Changing a minibinder against a STAS/SEC14 domain-containing protein

The target is a STAS/SEC14 domain-containing protein from Myxococcota.

Target sequence: MHTWSLPEQVCLPRGLAAVRGSVFILYHPQQPSVERAQRECHAFRQLHGHFDSVSVLIWSGRPFPPPCAEVRSLYAEAFRSGPSVEAVAWVVDTVLGVGRSIVASISAQMFPLGAETRIFHEPFEAAGWLSARAGEGSGDVDAILDGLDALDRATPELA

Starting binder, the first reference: SREVEEEVAEYLRKAMERFREFIRERREEFEERVEERRGNLSEEELERMEERFRRFIRRARRRAFRSVVRRIRRMRRRGREEEEEQ

In silico complex, binder last:
């Protein structure tokens, strides 16, 4: 049995994950470096033993260019070695359109086939969808929004 | 309580709809401005316009997040206080 408590808070700092209910939240205003991905994957693995299943919310600012192959491999390994992933919510924050096909391709590389995946344009919608799910992989909507806000505030604005 | 959660769900639905409409309207206005200047915008000018729009939306979203979270927490806190009084 894992002996440490899993906080419902921003994992410390500069783009670490937030956990709210059984929702693991990542905020990528820019594509993550290998080092950042390693830290996020470590945090995800720490959920093992606390949850049988989780959902993942990835709030991505710019889907282009896609993350490098090493980063995609790190996430692919982590999302198959921690708790089961029930649902994936991608939030693509683009000005003039949606890179849906690129996001779908990245998602297929990173997540196991059984995860229900949706792409949203606003984090509100993703939080609503995840909070309405029955069972595991859910969380209170205000907790999810608070997690998104905390990660957004902790991340410097794009240069 | 179930009554509080029904109120929260209805509030959230309305807040999401209002914000979605706000974003749609602002995006349409932005696209119109870009279209009006088509042929007279360099790639650099377009990128600057897009960046300013993105920052505007990000600030608006931050305000909306805080407002919604505060309201939902207040609604739930009041519900708990009412239960304790009984």
């Amino acid at each position: 049995m894992h002996t440490w408590s899993l906080p419902e808070q921003v994992c410390l700092p500069r783009g670490l994950a937030a956990v709210r209910g059984s929702v693991f939240i990542l905020y990528h205003p820019q594509q993550p470096s290998v080092e950042r991905a390693q830290r996020e994957c470590h945090a995800f693995r720490q959920l093992h033993g606390h949850f049988d299943s989780v959902s993942v919310l990835i709030w991505s600012g710019r889907p282009f260019p896609p993350p490098c192959a090493e980063v995609r491999s790190l996430y692919a390994e982590a999302f198959r070695s921690g708790p089961s992933v029930e649902a994936v919510a991608w939030v693509v924050d683009t000005v003039l359109g949606v890179g849906r096909s690129i996001v779908a391709s990245i998602s297929a590389q990173m997540f196991p086939l059984g995860a229900e995946t949706r792409i949203f344009h606003e984090p509100f919608e993703a939080a609503g969808w995840l909070s309405a799910r029955a069972g595991e992989g859910s969380g209170d909507v205000d907790a999810i929004l608070d997690g998104l806000d905390a990660l957004d505030r902790a991340t410097p604005e794009l240069a | 309580s179930r009554e509080v959660e029904e109120e929260v769900a209805e509030y959230l639905r309305k807040a999401m709809e209002r914000f979605r409409e706000f974003i749609r309207e602002r995006r349409e206005e932005f696209e119109e401005r870009v279209e009006e200047r088509r042929g007279n915008l360099s790639e650099e000018e377009l990128e600057r316009m897009e960046e300013r729009f993105r920052r505007f939306i990000r600030r608006a979203r931050r305000r909306a997040f805080r407002s919604v979270v505060r309201r939902i927490r207040r609604m739930r806190r009041r519900g708990r206080e009412e239960e304790e009084e009984q």

All structures and effects below are computed predictions that no experiment has verified.

1. Problem: Before we order binder changes phenylalanine 30 to valine and arginine 73 to alanine, are they predicted to hurt binding? Solution: Yes, badly. In helix 1, Val30 loses the contact with target Val95. In helix 2, Ala73 cannot keep the salt bridge to target Asp142. Either loss could be responsible.

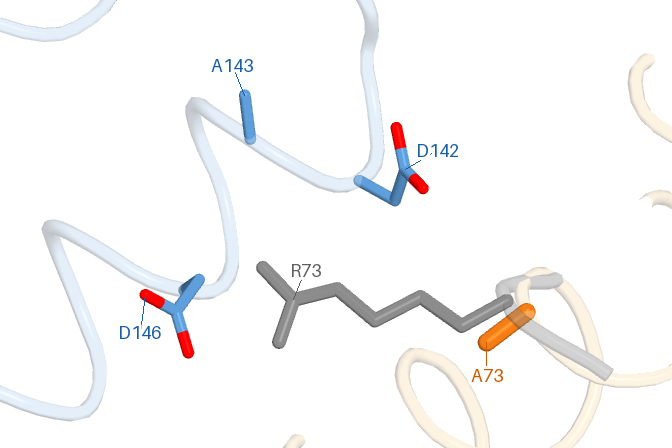
Arginine 73 to alanine near target Asp142 and Asp146, with the old side chain gray, the new one orange and target residues blue. Dashes in these pictures mark polar contacts in a single prediction; the text counts only contacts that most of the models share.

2. Problem: Rate isoleucine 23 to phenylalanine, in helix 1, for predicted binding. Solution: Very harmful, most likely. The ring rests against target Glu122, which isoleucine only grazes, but binder Arg58 loses its hold on target Thr155 and Glu157, and binder Val68 leaves target Leu145. The added bulk may shift the binder.

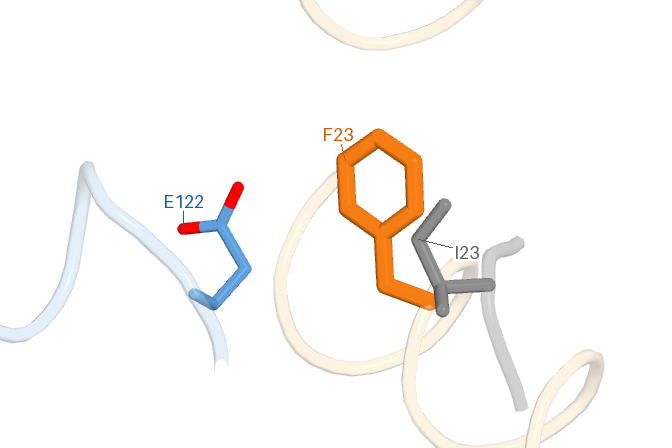
Isoleucine 23 to phenylalanine beside target Glu122.

3. Problem: With phenylalanine 19 to isoleucine and arginine 20 to glutamine, both in helix 1, should the mutant bind more or less avidly than the reference? Solution: Less avidly, by prediction. Ile19 still meets target Phe124, but neutral Gln20 gives up the salt bridge to target Glu125. The lost charge or the lost ring could explain it.

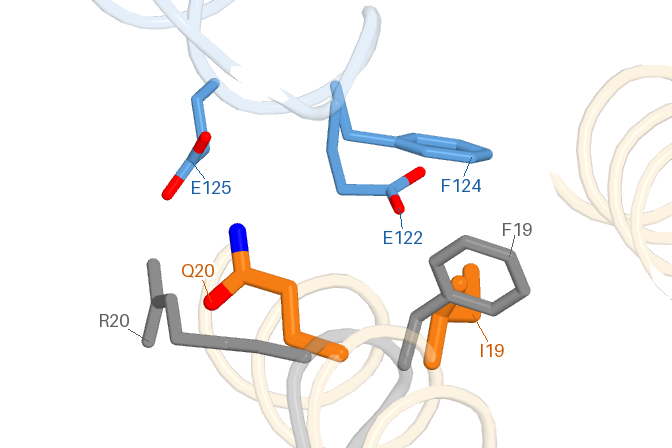
Phenylalanine 19 to isoleucine and arginine 20 to glutamine near target Glu122, Phe124 and Glu125.

4. Problem: Are arginine 54 to histidine and arginine 55 to glutamine, in helix 2, expected to hurt binding? Solution: No, they are predicted to help, and this mutant becomes the reference. Binder Arg54 sits near the equally positive target Arg62, whereas the largely neutral histidine nestles against it. Gln55 makes fuller contact with target Glu157. Relieved repulsion is plausible, though neither change is tested alone.

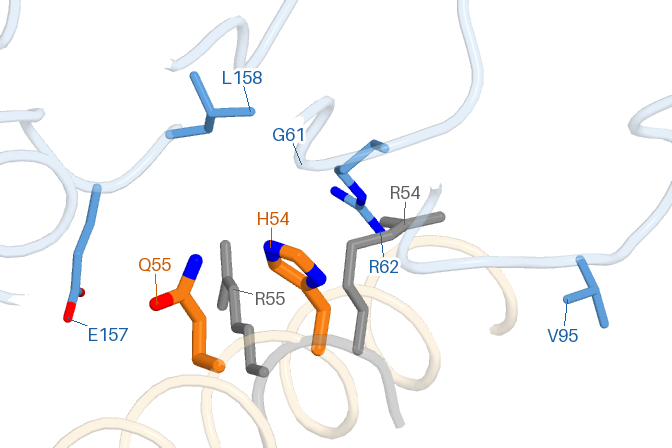
Arginine 54 to histidine and arginine 55 to glutamine near target Arg62, Glu157 and Leu158.

5. Problem: How would you rate valine 69 to proline, in helix 2? Solution: Strongly harmful to predicted binding. Proline still touches target Asp142 and Leu145, but it lacks the backbone hydrogen a helix needs. Distortion may explain why binder Arg58 loses its hydrogen bond to target Thr155.

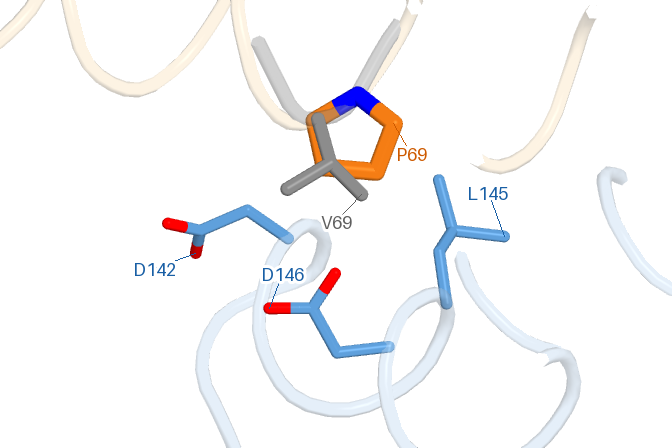
Valine 69 to proline near target Asp142, Leu145 and Asp146.

6. Problem: Does leucine 12 to valine, in helix 1, make binding more or less avid in the model? Solution: More avid, as modelled, so the reference now includes Val12. Both side chains lie against target Val141. The shorter one may fit more comfortably, but the contacts do not explain the gain.

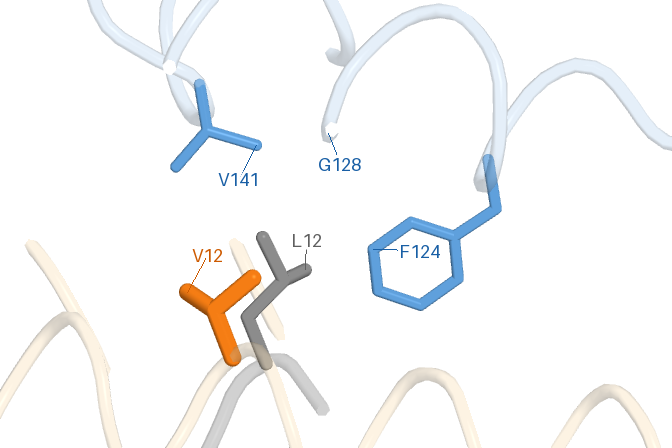
Leucine 12 to valine near target Phe124 and Val141.

7. Problem: Would ordering alanine 64 to threonine with arginine 74 to glutamine, both in helix 2, cost predicted binding? Solution: No, predicted binding improves, and both changes join the reference. Thr64 brushes target Phe124, where alanine has no stable contact, and position 74 stays clear of the target. So small a difference leaves the cause uncertain.

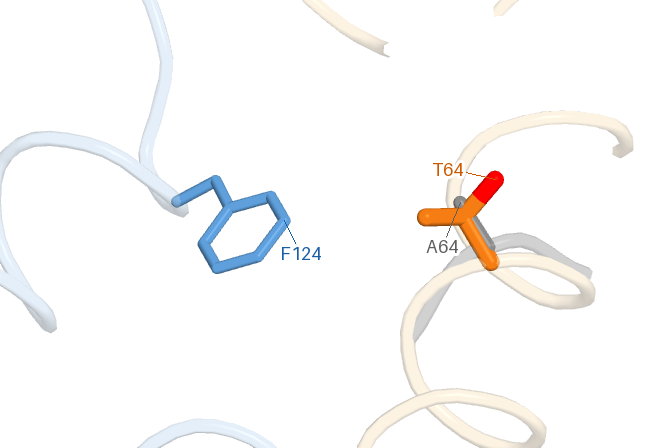
Alanine 64 to threonine beside target Phe124.

8. Problem: Rate arginine 58 to lysine with phenylalanine 65 to methionine, both in helix 2. Solution: Very harmful, the prediction says. Lys58 keeps the charge but loses arginine's salt bridge and backbone hydrogen bond to target Asp152. Met65 retains target Phe124 and Leu148 but lets go of Pro123 and Leu145. This mutant cannot separate the two effects.

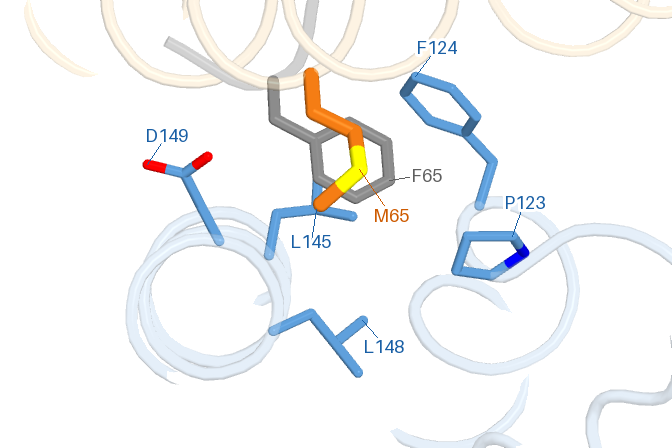
Phenylalanine 65 to methionine among target Pro123, Phe124, Leu145 and Leu148.

9. Problem: With phenylalanine 65 to methionine alone, is binding expected to be more or less avid? Solution: Far less avid, by prediction. Methionine reaches target Phe124, Leu145, Leu148 and Asp149 but misses Pro123. A flat, rigid ring probably fills this hydrophobic patch better than a flexible chain.

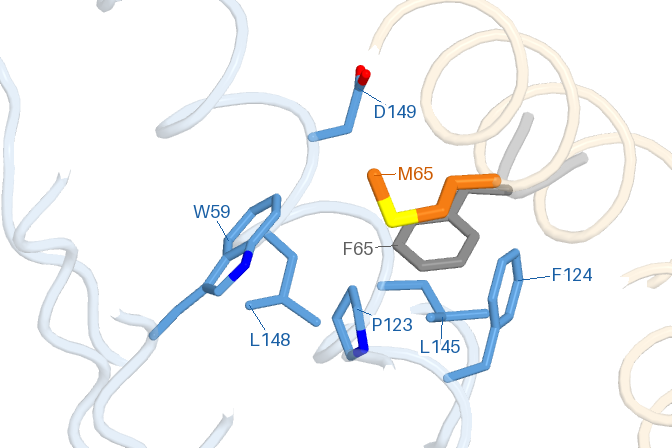
Phenylalanine 65 to methionine near target Trp59, Pro123, Phe124 and Leu145.

10. Problem: Does valine 12 to leucine with phenylalanine 65 to methionine hurt modelled binding? Solution: Yes, it is predicted to suffer greatly. Leu12 still meets target Val141, and Met65 now touches all the ring's partners, including target Pro123. Touching the same residues apparently does not replace the ring's shape.

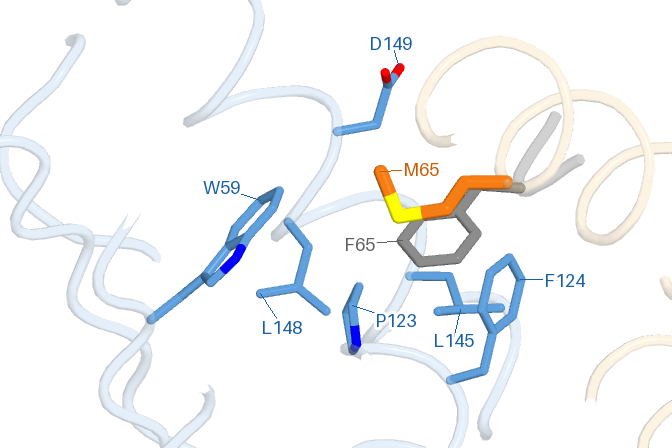
Phenylalanine 65 to methionine near target Pro123, Phe124, Leu148 and Asp149.

11. Problem: Rate arginine 20 to lysine, in helix 1, for predicted binding. Solution: Neutral, most likely, and the reference stays. Lysine preserves the salt bridge to target Glu125 and also lies against it, suggesting that either positive side chain serves here.

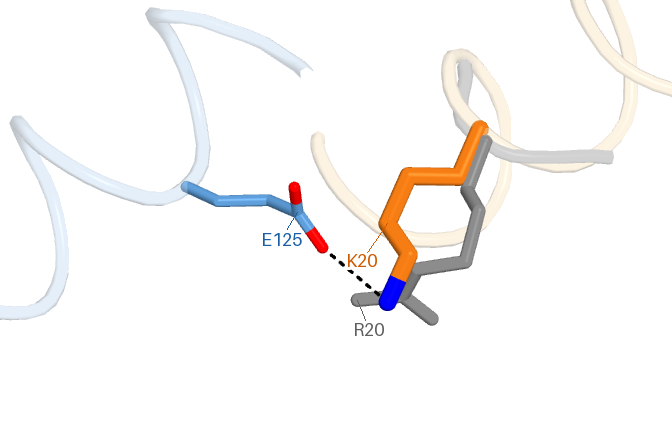
Arginine 20 to lysine beside target Glu125.

12. Problem: Should valine 68 to methionine, in helix 2, bind more or less avidly than the reference? Solution: Much less avidly, in the model. Valine contacts target Phe124 and Leu145, while methionine keeps only Leu145. Binder Ala15 also leaves Phe124, so the longer chain may disturb the packing around that ring.

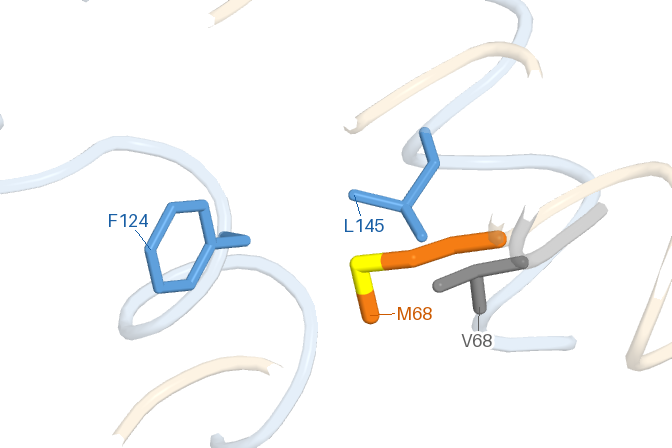
Valine 68 to methionine near target Phe124 and Leu145.

13. Problem: Before we order arginine 66 to glutamine with valine 68 to methionine, both in helix 2, should we expect binding to suffer? Solution: Yes, a large loss is predicted. Gln66 trades a salt bridge to target Asp149 for a hydrogen bond and removes a like charge near target Arg153. Met68 again misses target Phe124 and could account for the result by itself.

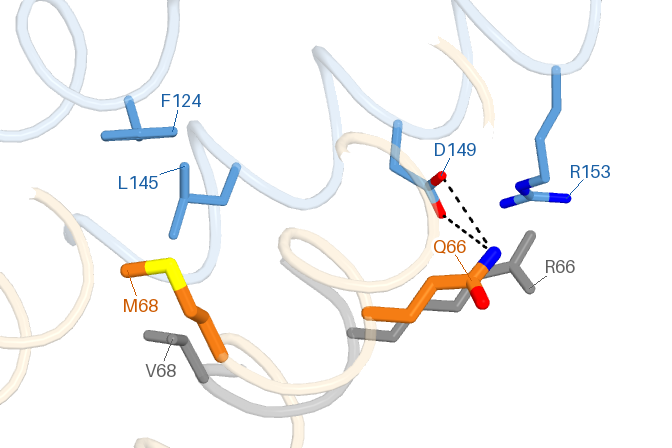
Arginine 66 to glutamine and valine 68 to methionine near target Phe124, Leu145, Asp149 and Arg153.

14. Problem: How would you rate arginine 58 to tyrosine with phenylalanine 65 to methionine? Solution: Very harmful to computed binding. Tyr58 hydrogen-bonds to target Asp152 and touches target Leu158 but cannot form a salt bridge. Met65 loses target Phe124. Since Met65 is costly alone, tyrosine's own effect is unclear.

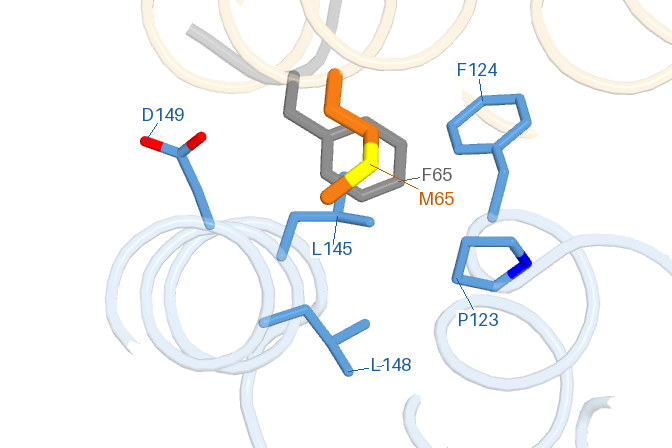
Phenylalanine 65 to methionine near target Pro123, Phe124, Leu145 and Leu148.

15. Problem: Do arginine 61 to glutamine and arginine 66 to leucine, in helix 2, make predicted binding more or less avid? Solution: Far less avid, and the model cannot place the binder reliably. In the reference, Arg61 lies against target Trp59 and Pro123 and pairs with Glu122, while Arg66 pairs with target Asp149. Removing both charges probably weakens the match to this acidic surface.

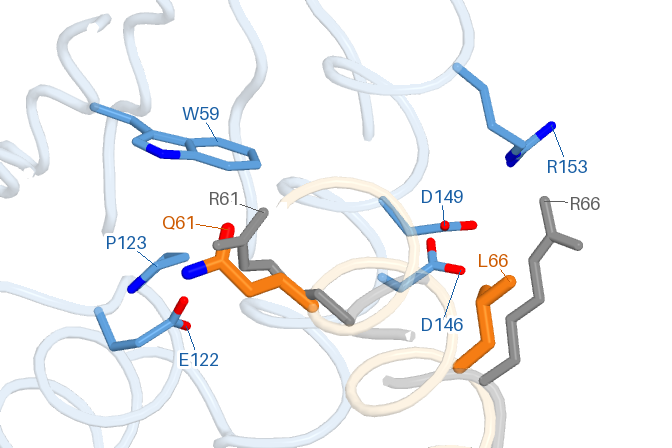
Arginine 61 to glutamine and arginine 66 to leucine, overlaid on the reference pose near target Trp59, Glu122 and Asp149.

16. Problem: Are arginine 58 to proline and arginine 76 to histidine, in helix 2, expected to hurt binding? Solution: Yes, predicted binding falls sharply, with no trustworthy arrangement of the complex. The reference pairs Arg58 with target Asp152, and Arg76 with target Asp140 and Asp142. Lost charge, a proline-bent helix or both may be responsible.

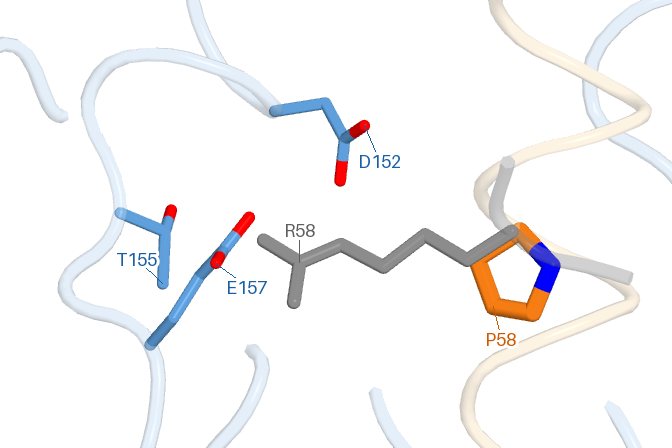
Arginine 58 to proline, overlaid on the reference pose near target Asp152, Thr155 and Glu157.

17. Problem: Rate alanine 15 to lysine with methionine 16 to histidine, in helix 1, for predicted binding. Solution: Harmful, most likely. Lys15 only skims target Phe124, which alanine sits against, while His16 keeps methionine's contacts with target Phe124 and Glu125. More polar side chains may suit the ring poorly, though the changes are not separated.

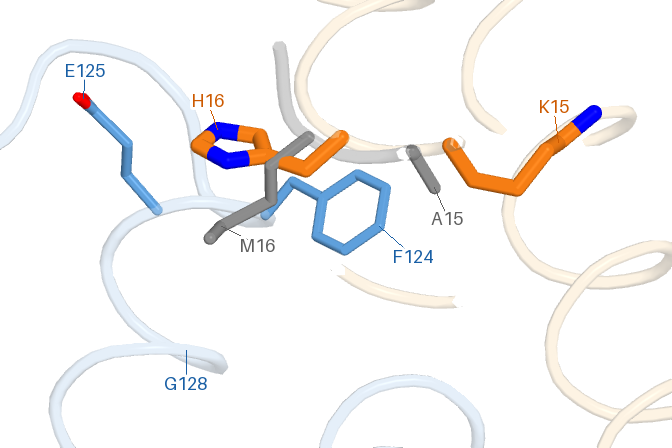
Alanine 15 to lysine and methionine 16 to histidine near target Phe124 and Glu125.

The best design is mutant 7, which carries Val12, His54, Gln55, Thr64 and Gln74. It is predicted to bind far better than the starting binder, with a confidently modelled interface.

Final sequence: SREVEEEVAEYVRKAMERFREFIRERREEFEERVEERRGNLSEEELERMEERFHQFIRRARRRTFRSVVRRIRQMRRRGREEEEEQ

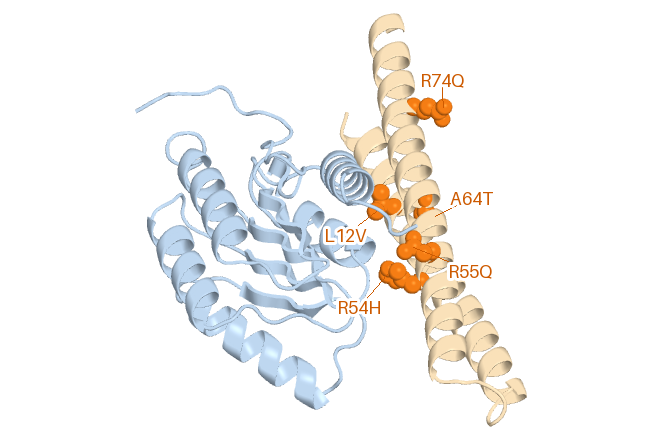
The final complex, with the target pale blue, the binder pale orange and side chains that differ from the start as orange spheres.

The predictions favor a snug hydrophobic center. Binder position 65 prefers phenylalanine against target Pro123, Phe124, Leu145 and Leu148, with compact valines at 68 and 69 and another at 12 against target Val141. Binder Ala15, Met16 and Phe19 complete the packing around target Phe124.

Around that center, they favor positive side chains facing the target's acids: arginine or lysine at 20 for Glu125, and arginines at 58 and 62 for Asp152, 61 for Glu122, 66 for Asp149, and 73 and 76 for Asp142. Evidence for most of these arginines comes only from contacts or paired changes. Opposite target Arg62, histidine at binder position 54 appears preferable to arginine. The predictions argue against methionine at 65 or 68, phenylalanine at 23, proline within helix 2, and stripping away the salt bridges.